# Designing a minibinder for a Chloroflexota EVE domain-containing protein

This site on an EVE domain-containing protein from Chloroflexota mixes hydrophobic side chains with charges of both signs. A binder has to cover the greasy surface while leaving the charged groups either wet or suitably paired.

Target sequence: MFATTEENFLISSKSGLKLHGFGKKYRKRTDRMNTGDEVIYYLRDKKRWCAVSEIETAAFEDSSPIWLSSPRGEDFRYRVRMNPKVILDEEQYVDASLVAPTLDYLKRWPLELWNLAFIEDLHLLPQKDFRFIEGEINRAKNA

The starting design is a 72-residue minibinder: SSRRIIDALIAFVDFAIEQGIDIEEAFEAIREVAEEHGIPGFSEEEFRAAYRRTRSLEDLKAILRRARRRLP

Folding the sequences together gives this model.
């Protein structure tokens, strides 16, 4: 799961959601991504799932400014090319507040703190949780 | 309970220090949880004032510990 802000997601989505970037703290984890690895997108500021994609190409480094910096000075230089499968419009976004507390990923988290479990930019979800969220995104797209 | 939520937030600060989470992101996340649950003895104004002065995760933990001591 890729966690970002709505503003940075919209920047990427306007260009067809073909690219995603990570900060230096994620370099090693980004290097372990493989073509065909499946991805869902989470908006931390909206607490919503908004897209399904997969990794198209191995990670590369590019410091060209694309996204808004948070934290300050971040250029998201560790990048992967994406093959988007589903991109939701804002009215279709899936509210995570009703689902996230029931996920296996959060079974050790206090229910009241579920949103804190998604504070990082990259999360490896159990396959069961991924398929459930993917199902909700597909349902929202076709509603 | 408020004690359980504050203890969990203190544990989250330790996690945030370990993971190198941005202090502004950690601050807003903690503030949102504390506001949502209406934690007694937690002052958002005091928390923001201390954040502006120190900008450290250790100081956020100290504030949460003080709020915990203020609970009945």
């Amino acid at each position: 799961m890729f966690a970002t802000t709505e503003e940075n997601f919209l920047i990427s989505s306007k260009s067809g959601l073909k690219l995603h970037g990570f900060g230096k703290k994620y370099r090693k984890r980004t290097d372990r991504m493989n073509t065909g690895d499946e991805v869902i997108y989470y908006l931390r500021d909206k607490k919503r799932w908004c897209a399904v994609s997969e990794i198209e190409t191995a990670a590369f480094e590019d410091s060209s400014p694309i996204w808004l910096s948070s934290p300050r000075g971040e250029d998201f230089r560790y990048r992967v090319r994406m093959n988007p499968k589903v991109i939701l419009d804002e009215e279709q976004y899936v509210d995570a507040s009703l689902v996230a507390p029931t996920l296996d990923y959060l079974k050790r988290w206090p229910l009241e703190l579920w949103n804190l479990a998604f504070i990082e930019d990259l999360h490896l979800l159990p396959q069961k949780d991924f398929r459930f969220i993917e199902g909700e995104i597909n349902r929202a797209k076709n509603a | 309970s408020s004690r359980r939520i504050i203890d969990a937030l203190i544990a989250f600060v330790d996690f945030a220090i370990e993971q190198g989470i941005d202090i502004e992101e950690a601050f807003e996340a903690i503030r949102e949880v504390a506001e949502e649950h209406g934690i007694p003895g937690f002052s958002e104004e005091e928390f923001r004032a201390a954040y502006r002065r120190t900008r450290s995760l250790e100081d956020l933990k100290a504030i949460l510990r003080r709020a915990r001591r203020r609970l009945p």

All structures and binding effects described here are computed predictions, not experimental findings. Every replacement is in the binder, and each round builds on the best design so far.

## Round 1: F12V and Q19N

In binder helix 1, Phe12 rests against target Trp109, Leu116 and Ile119, while Gln19 grazes target Lys25. Swapped into the starting design, the pair impairs predicted binding and is dropped. No reliable bound arrangement emerges, possibly because valine is too small to cover the hydrophobic patch.

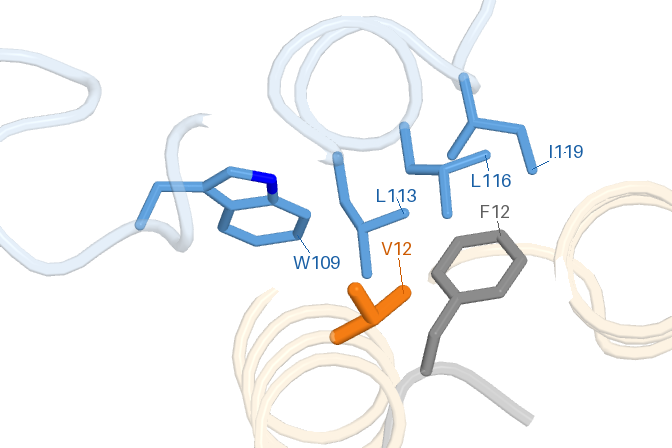
F12V beside target Trp109, Leu113, Leu116 and Ile119, with the old side chain gray, the new one orange and target residues blue. Only one of the repeated predictions is pictured each time, with dashes for its possible hydrogen bonds; the discussion ignores those that don't recur across predictions.

## Round 2: L9Y and D22I

Binder Leu9, in helix 1, meets target Leu113, while loop residue Asp22 has no steady partner. Judged against the start, this variant's modelled hold is looser, so it is set aside. Its placement is uncertain, but tyrosine may be too bulky for the leucine's space.

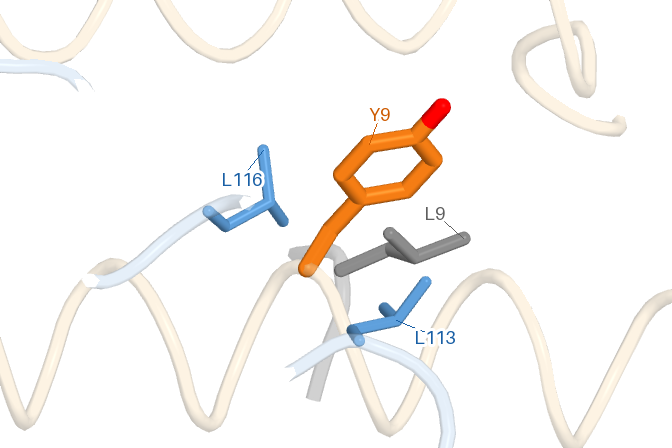
L9Y near target Leu113 and Leu116.

## Round 3: L9Y and A29P

The same Leu9 replacement comes with one at binder Ala29, which brushes target Leu116 and Ile119 from helix 2. The expectation is that the pair weakens binding, and the start stands. The variant finds no convincing position. Proline could disturb the helix, though tyrosine may also be responsible.

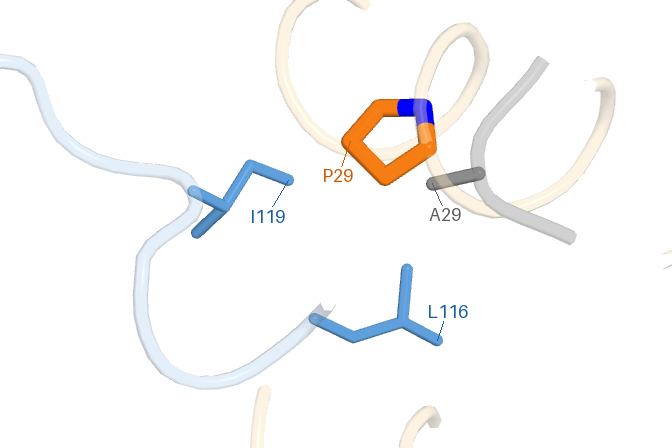
A29P near target Leu116 and Ile119.

## Round 4: L9F and F12Y

Binder Leu9 and Phe12 together cover target Trp109, Leu113, Leu116 and Ile119. In the mutant, predicted binding is diminished, and neither replacement is kept. The complex is poorly defined. Extra bulk or a buried hydroxyl could be the cause.

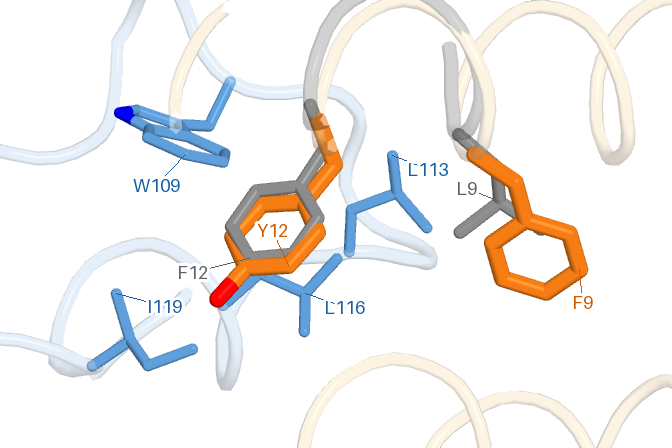
L9F and F12Y laid onto the earlier design's pose, with target Trp109, Leu113, Leu116 and Ile119.

## Round 5: F12T and A26I

Binder Phe12 spans the hydrophobic patch, and Ala26 in helix 2 just reaches target Ile119. The pair appears detrimental to computed binding and is discarded. There is no dependable placement, plausibly because small, polar threonine cannot stand in for a phenyl ring.

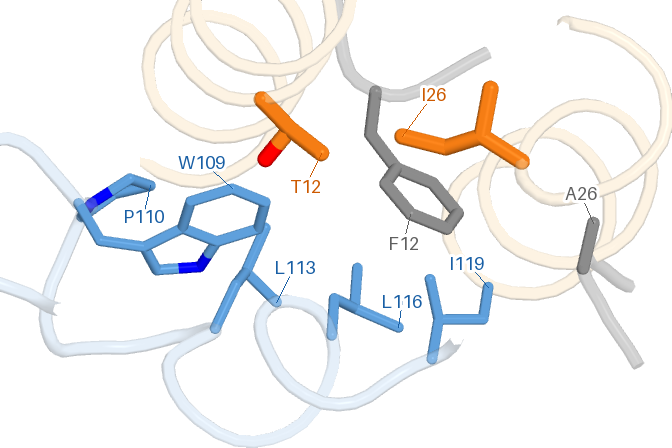
F12T and A26I with target Trp109, Pro110, Leu113, Leu116 and Ile119.

## Round 6: E24H and H37Q

In binder helix 2, Glu24 has no lasting target contact, and His37 leans on target Glu112. Swapped into the start, these replacements boost predicted binding, giving a new best design so far. Gln37 still meets Glu112 and His24 has no steady partner, so the contacts do not explain the gain.

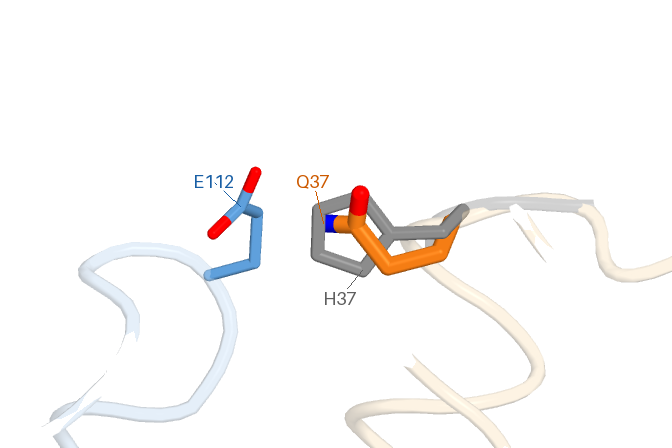
H37Q beside target Glu112.

## Round 7: D22W and Q37Y

Binder Asp22 now forms a salt bridge with target Arg72, and Gln37 lies against target Glu112. Judged against the best design so far, the variant's modelled hold is about as firm, and it is not adopted.

Both rings keep their predecessors' partners. Binder Glu25 shifts its salt bridge from target Arg44 to Arg72, and binder Glu32 gains a hydrogen bond to target Asn115. Gains and losses may roughly cancel.

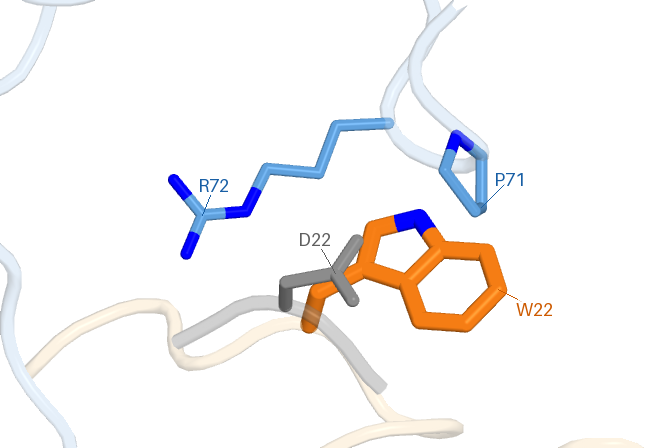
D22W near target Pro71 and Arg72.

## Round 8: A8G and E25D

Binder Ala8, in helix 1, skims target Pro110 and Leu113. Binder Glu25, in helix 2, pairs with target Arg44 but sits near the like charge of target Asp121. The prediction is that these replacements strengthen binding, and both carry forward.

Gly8 grazes only Leu113, and Asp25 forms a salt bridge with target Arg72. The shorter acid may place its charge more favorably, though its effect is not isolated.

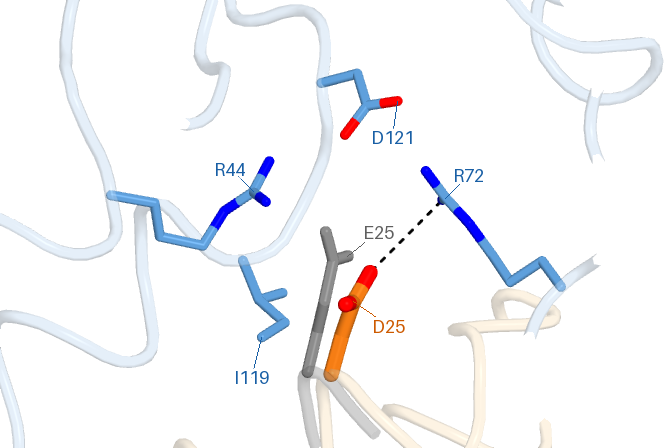
E25D among target Arg44, Arg72, Ile119 and Asp121.

## Round 9: F15V and A29M

Binder Phe15, in helix 1, lightly contacts target Trp109 and Ile119, and binder Ala29 skims target Leu116 and Ile119. In the mutant, predicted binding is greatly diminished, so it is dropped. No clear complex forms in the model. Losing the ring, crowding by methionine or both could be responsible.

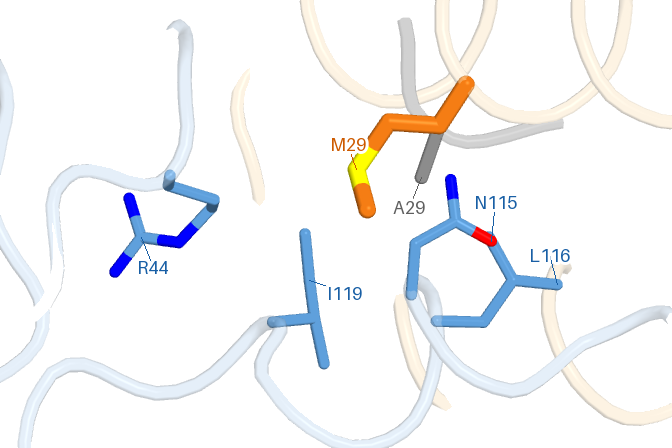
A29M near target Arg44, Asn115, Leu116 and Ile119.

## Round 10: F12Y and A29E

Binder Phe12 and Ala29 both face target Leu116 and Ile119. The pair appears highly detrimental to modelled binding and is rejected. The binder's position is unresolved, perhaps because a hydroxyl and a carboxylate are costly to bury against hydrocarbon.

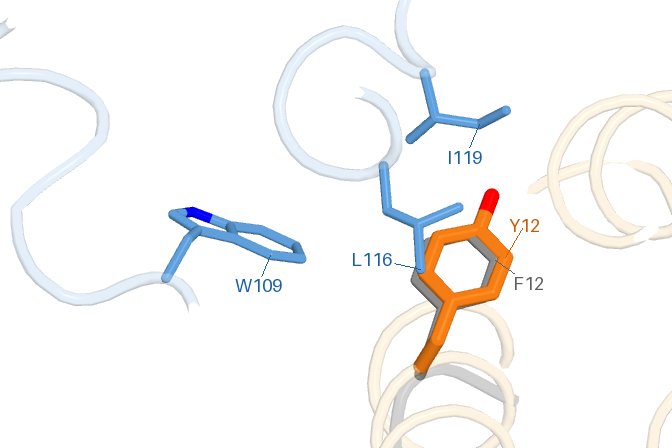
F12Y laid onto the earlier design's pose, with target Trp109, Leu116 and Ile119.

## Round 11: G8A and H24F

Binder Gly8 grazes target Leu113, and His24 now rests on target Pro71. Swapped into the best design so far, the pair impairs predicted binding and is not kept. Ala8 again brushes target Pro110, while Phe24 lies against target Arg72 instead of Pro71. Histidine may suit this target loop better, but the restored methyl could also matter.

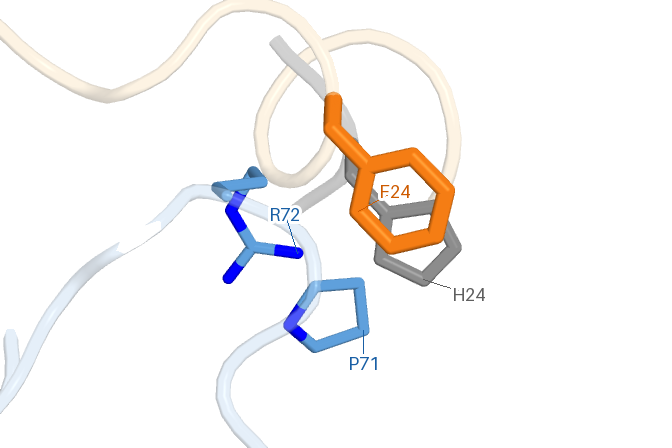
H24F beside target Pro71 and Arg72.

## Round 12: I21K and A29L

Ile21 in the binder's loop nestles against target Ile119 and Glu120, and binder Ala29 borders target Leu116 and Ile119. Judged against the best design so far, the variant's computed hold is far looser, and it is discarded. No trustworthy arrangement results. Lysine may remove hydrophobic cover from Ile119, with leucine possibly adding crowding.

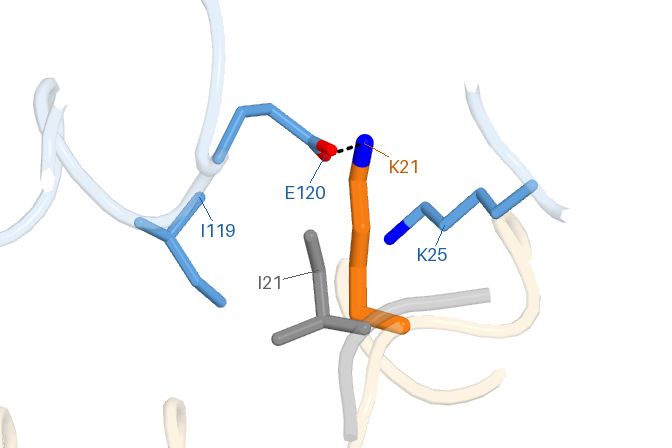
I21K near target Lys25, Ile119 and Glu120.

## Round 13: A26L and I30M

Neither Ala26 nor Ile30, both in binder helix 2, steadily touches the target at this stage. The expectation is that the pair greatly weakens binding, so neither stays.

Leu26 just reaches target Ile119 and Met30 target Leu116, while binder Ile21 loses contact with target Glu120. The new side chains may disturb the binder's own packing, since these small contact changes hardly explain so large a loss.

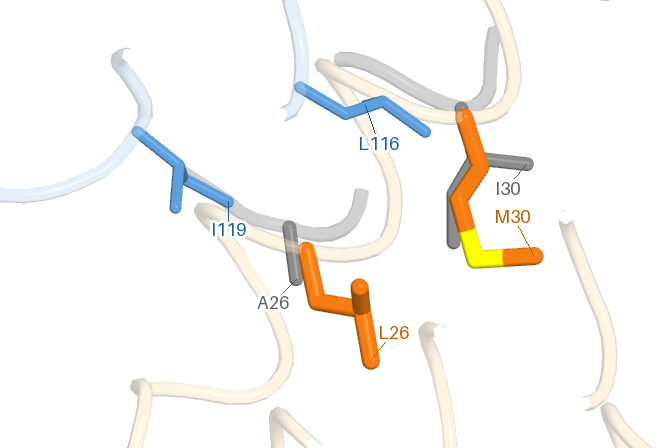
A26L and I30M near target Leu116 and Ile119.

## Round 14: D22E and A29L

Binder Asp22 lies against target Arg72, and Ala29 skims target Leu116 and Ile119. In the mutant, predicted binding is diminished, and the pair is dropped.

Leu29 presses on target Arg44, Leu116 and Ile119. Glu22 gains a salt bridge to Arg72 as binder Asp25 loses its own. The acids may compete for one arginine, or leucine may prop the surfaces apart despite its added contacts.

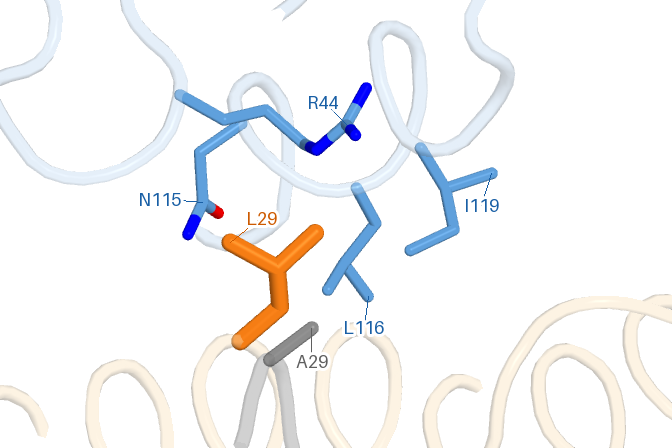
A29L with target Arg44, Asn115, Leu116 and Ile119.

## Round 15: I5A and L9I

In binder helix 1, Ile5 meets target Glu112 and Leu9 meets target Leu113. The pair appears severely detrimental to computed binding and is rejected. No reliable complex emerges. Alanine offers less surface and isoleucine branches closer to the backbone, so either could spoil the fit.

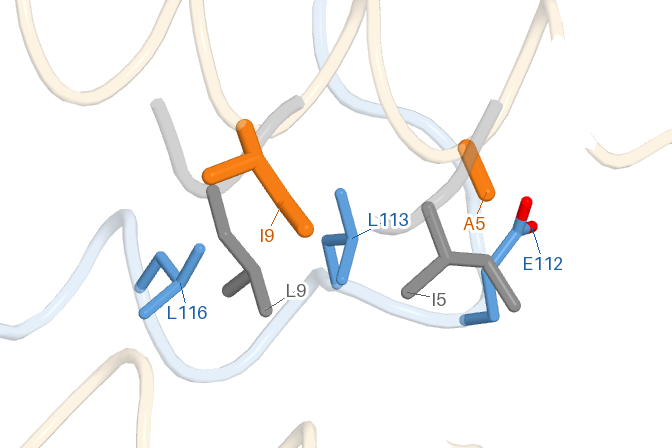
I5A and L9I near target Glu112, Leu113 and Leu116.

## Round 16: Q19R and D22E

Binder Gln19 makes a backbone hydrogen bond to target Lys25, and Asp22 touches target Arg72. Swapped into the best design so far, the pair boosts predicted binding and is retained.

Arg19 keeps the hydrogen bond and adds packing and a salt bridge with target Glu120, while Glu22 rests on target Pro71. The new charge pair plausibly outweighs repulsion from nearby target Arg29, though Glu22 may contribute.

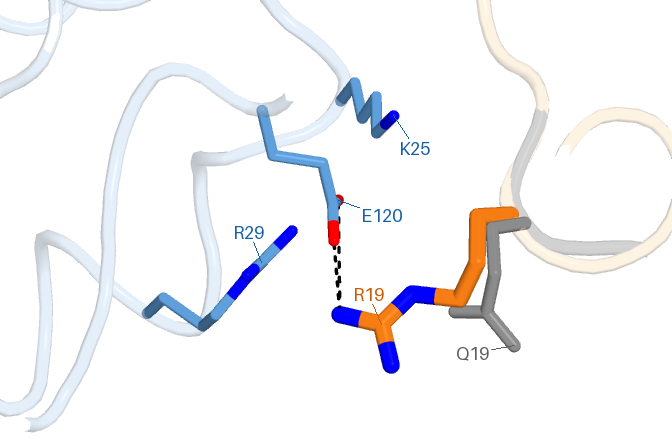
Q19R with target Lys25, Arg29 and Glu120.

## Round 17: F12Y and A29V

Binder Phe12 still covers target Trp109, Leu116 and Ile119, with binder Ala29 grazing the latter two. Judged against the best design so far, the variant's modelled hold is much looser, and it is set aside. Its placement is uncertain, as with the earlier Tyr12 variants. That suggests an unwelcome hydroxyl, although valine's bulk may share the blame.

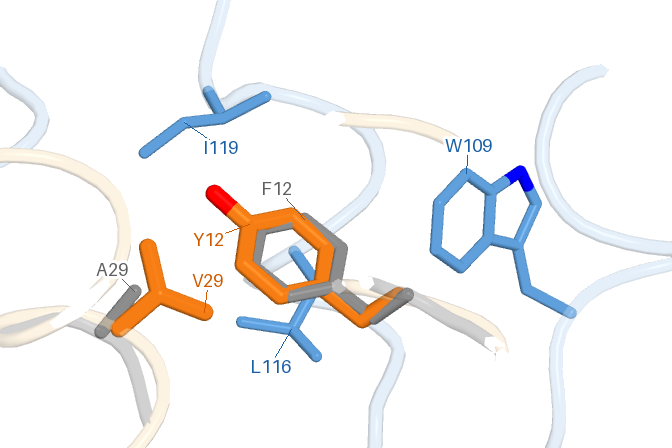
F12Y and A29V laid onto the earlier design's pose, with target Trp109, Leu116 and Ile119.

## Round 18: E22N and A29G

Binder Glu22 sits on target Pro71, and Ala29 brushes target Leu116 and Ile119. The prediction is that the pair strengthens binding, and both are kept.

Asn22 meets target Arg72, and Gly29 grazes target Asn115 and Leu116. Binder His24 gains contact with Pro71, and binder Asp25 with Ile119. Binder Arg19 loses its packing against target Glu120, and binder Glu36 its salt bridge to target Lys47. Removing the methyl may let helix 2 settle closer, while neutral asparagine may leave Arg72 free for Asp25.

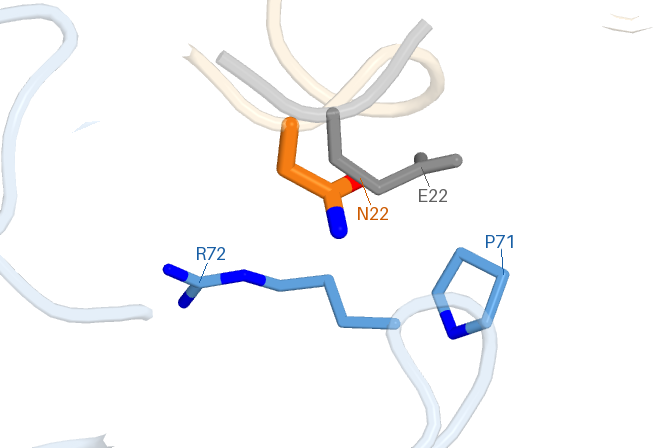
E22N beside target Pro71 and Arg72.

## The final design: A8G, Q19R, D22N, E24H, E25D, A29G and H37Q

The round 18 design is the best overall, with a confidently modelled interface and far better predicted binding than the start.

Final sequence: SSRRIIDGLIAFVDFAIERGINIHDAFEGIREVAEEQGIPGFSEEEFRAAYRRTRSLEDLKAILRRARRRLP

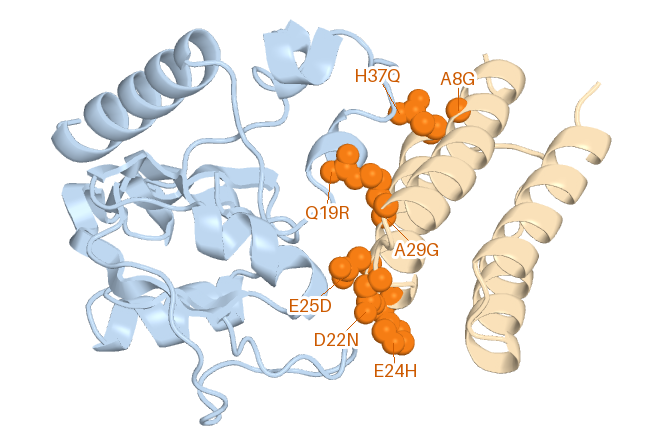
The whole final complex, with the target pale blue, the binder pale orange and side chains that differ from the start as orange spheres.

## What this target wants from a binder

The predictions favor a closely fitted hydrophobic center. Binder Phe12 covers target Trp109, Leu116 and Ile119. Around it, binder Leu9 and Val33 meet target Leu113, binder Phe15 meets Trp109, and binder Ile21 meets Ile119.

At the rim, they favor complementary charges: binder Arg4 with target Glu112, Arg19 with target Glu120, Asp25 with target Arg72, and Glu32 with target Lys47. Polar binder residues Asn22 and His24 line the target's Pro71 and Arg72 loop, where His24 hydrogen-bonds to the Pro71 backbone. Binder Ile5 and Gln37 rest against Glu112.

Because replacements come in pairs, individual preferences remain inferences. The predictions favor small residues at binder positions 8, 26 and 29. They argue against reshaping Leu9, shrinking Phe12 or adding a hydroxyl to it, and putting charge against the hydrophobic patch.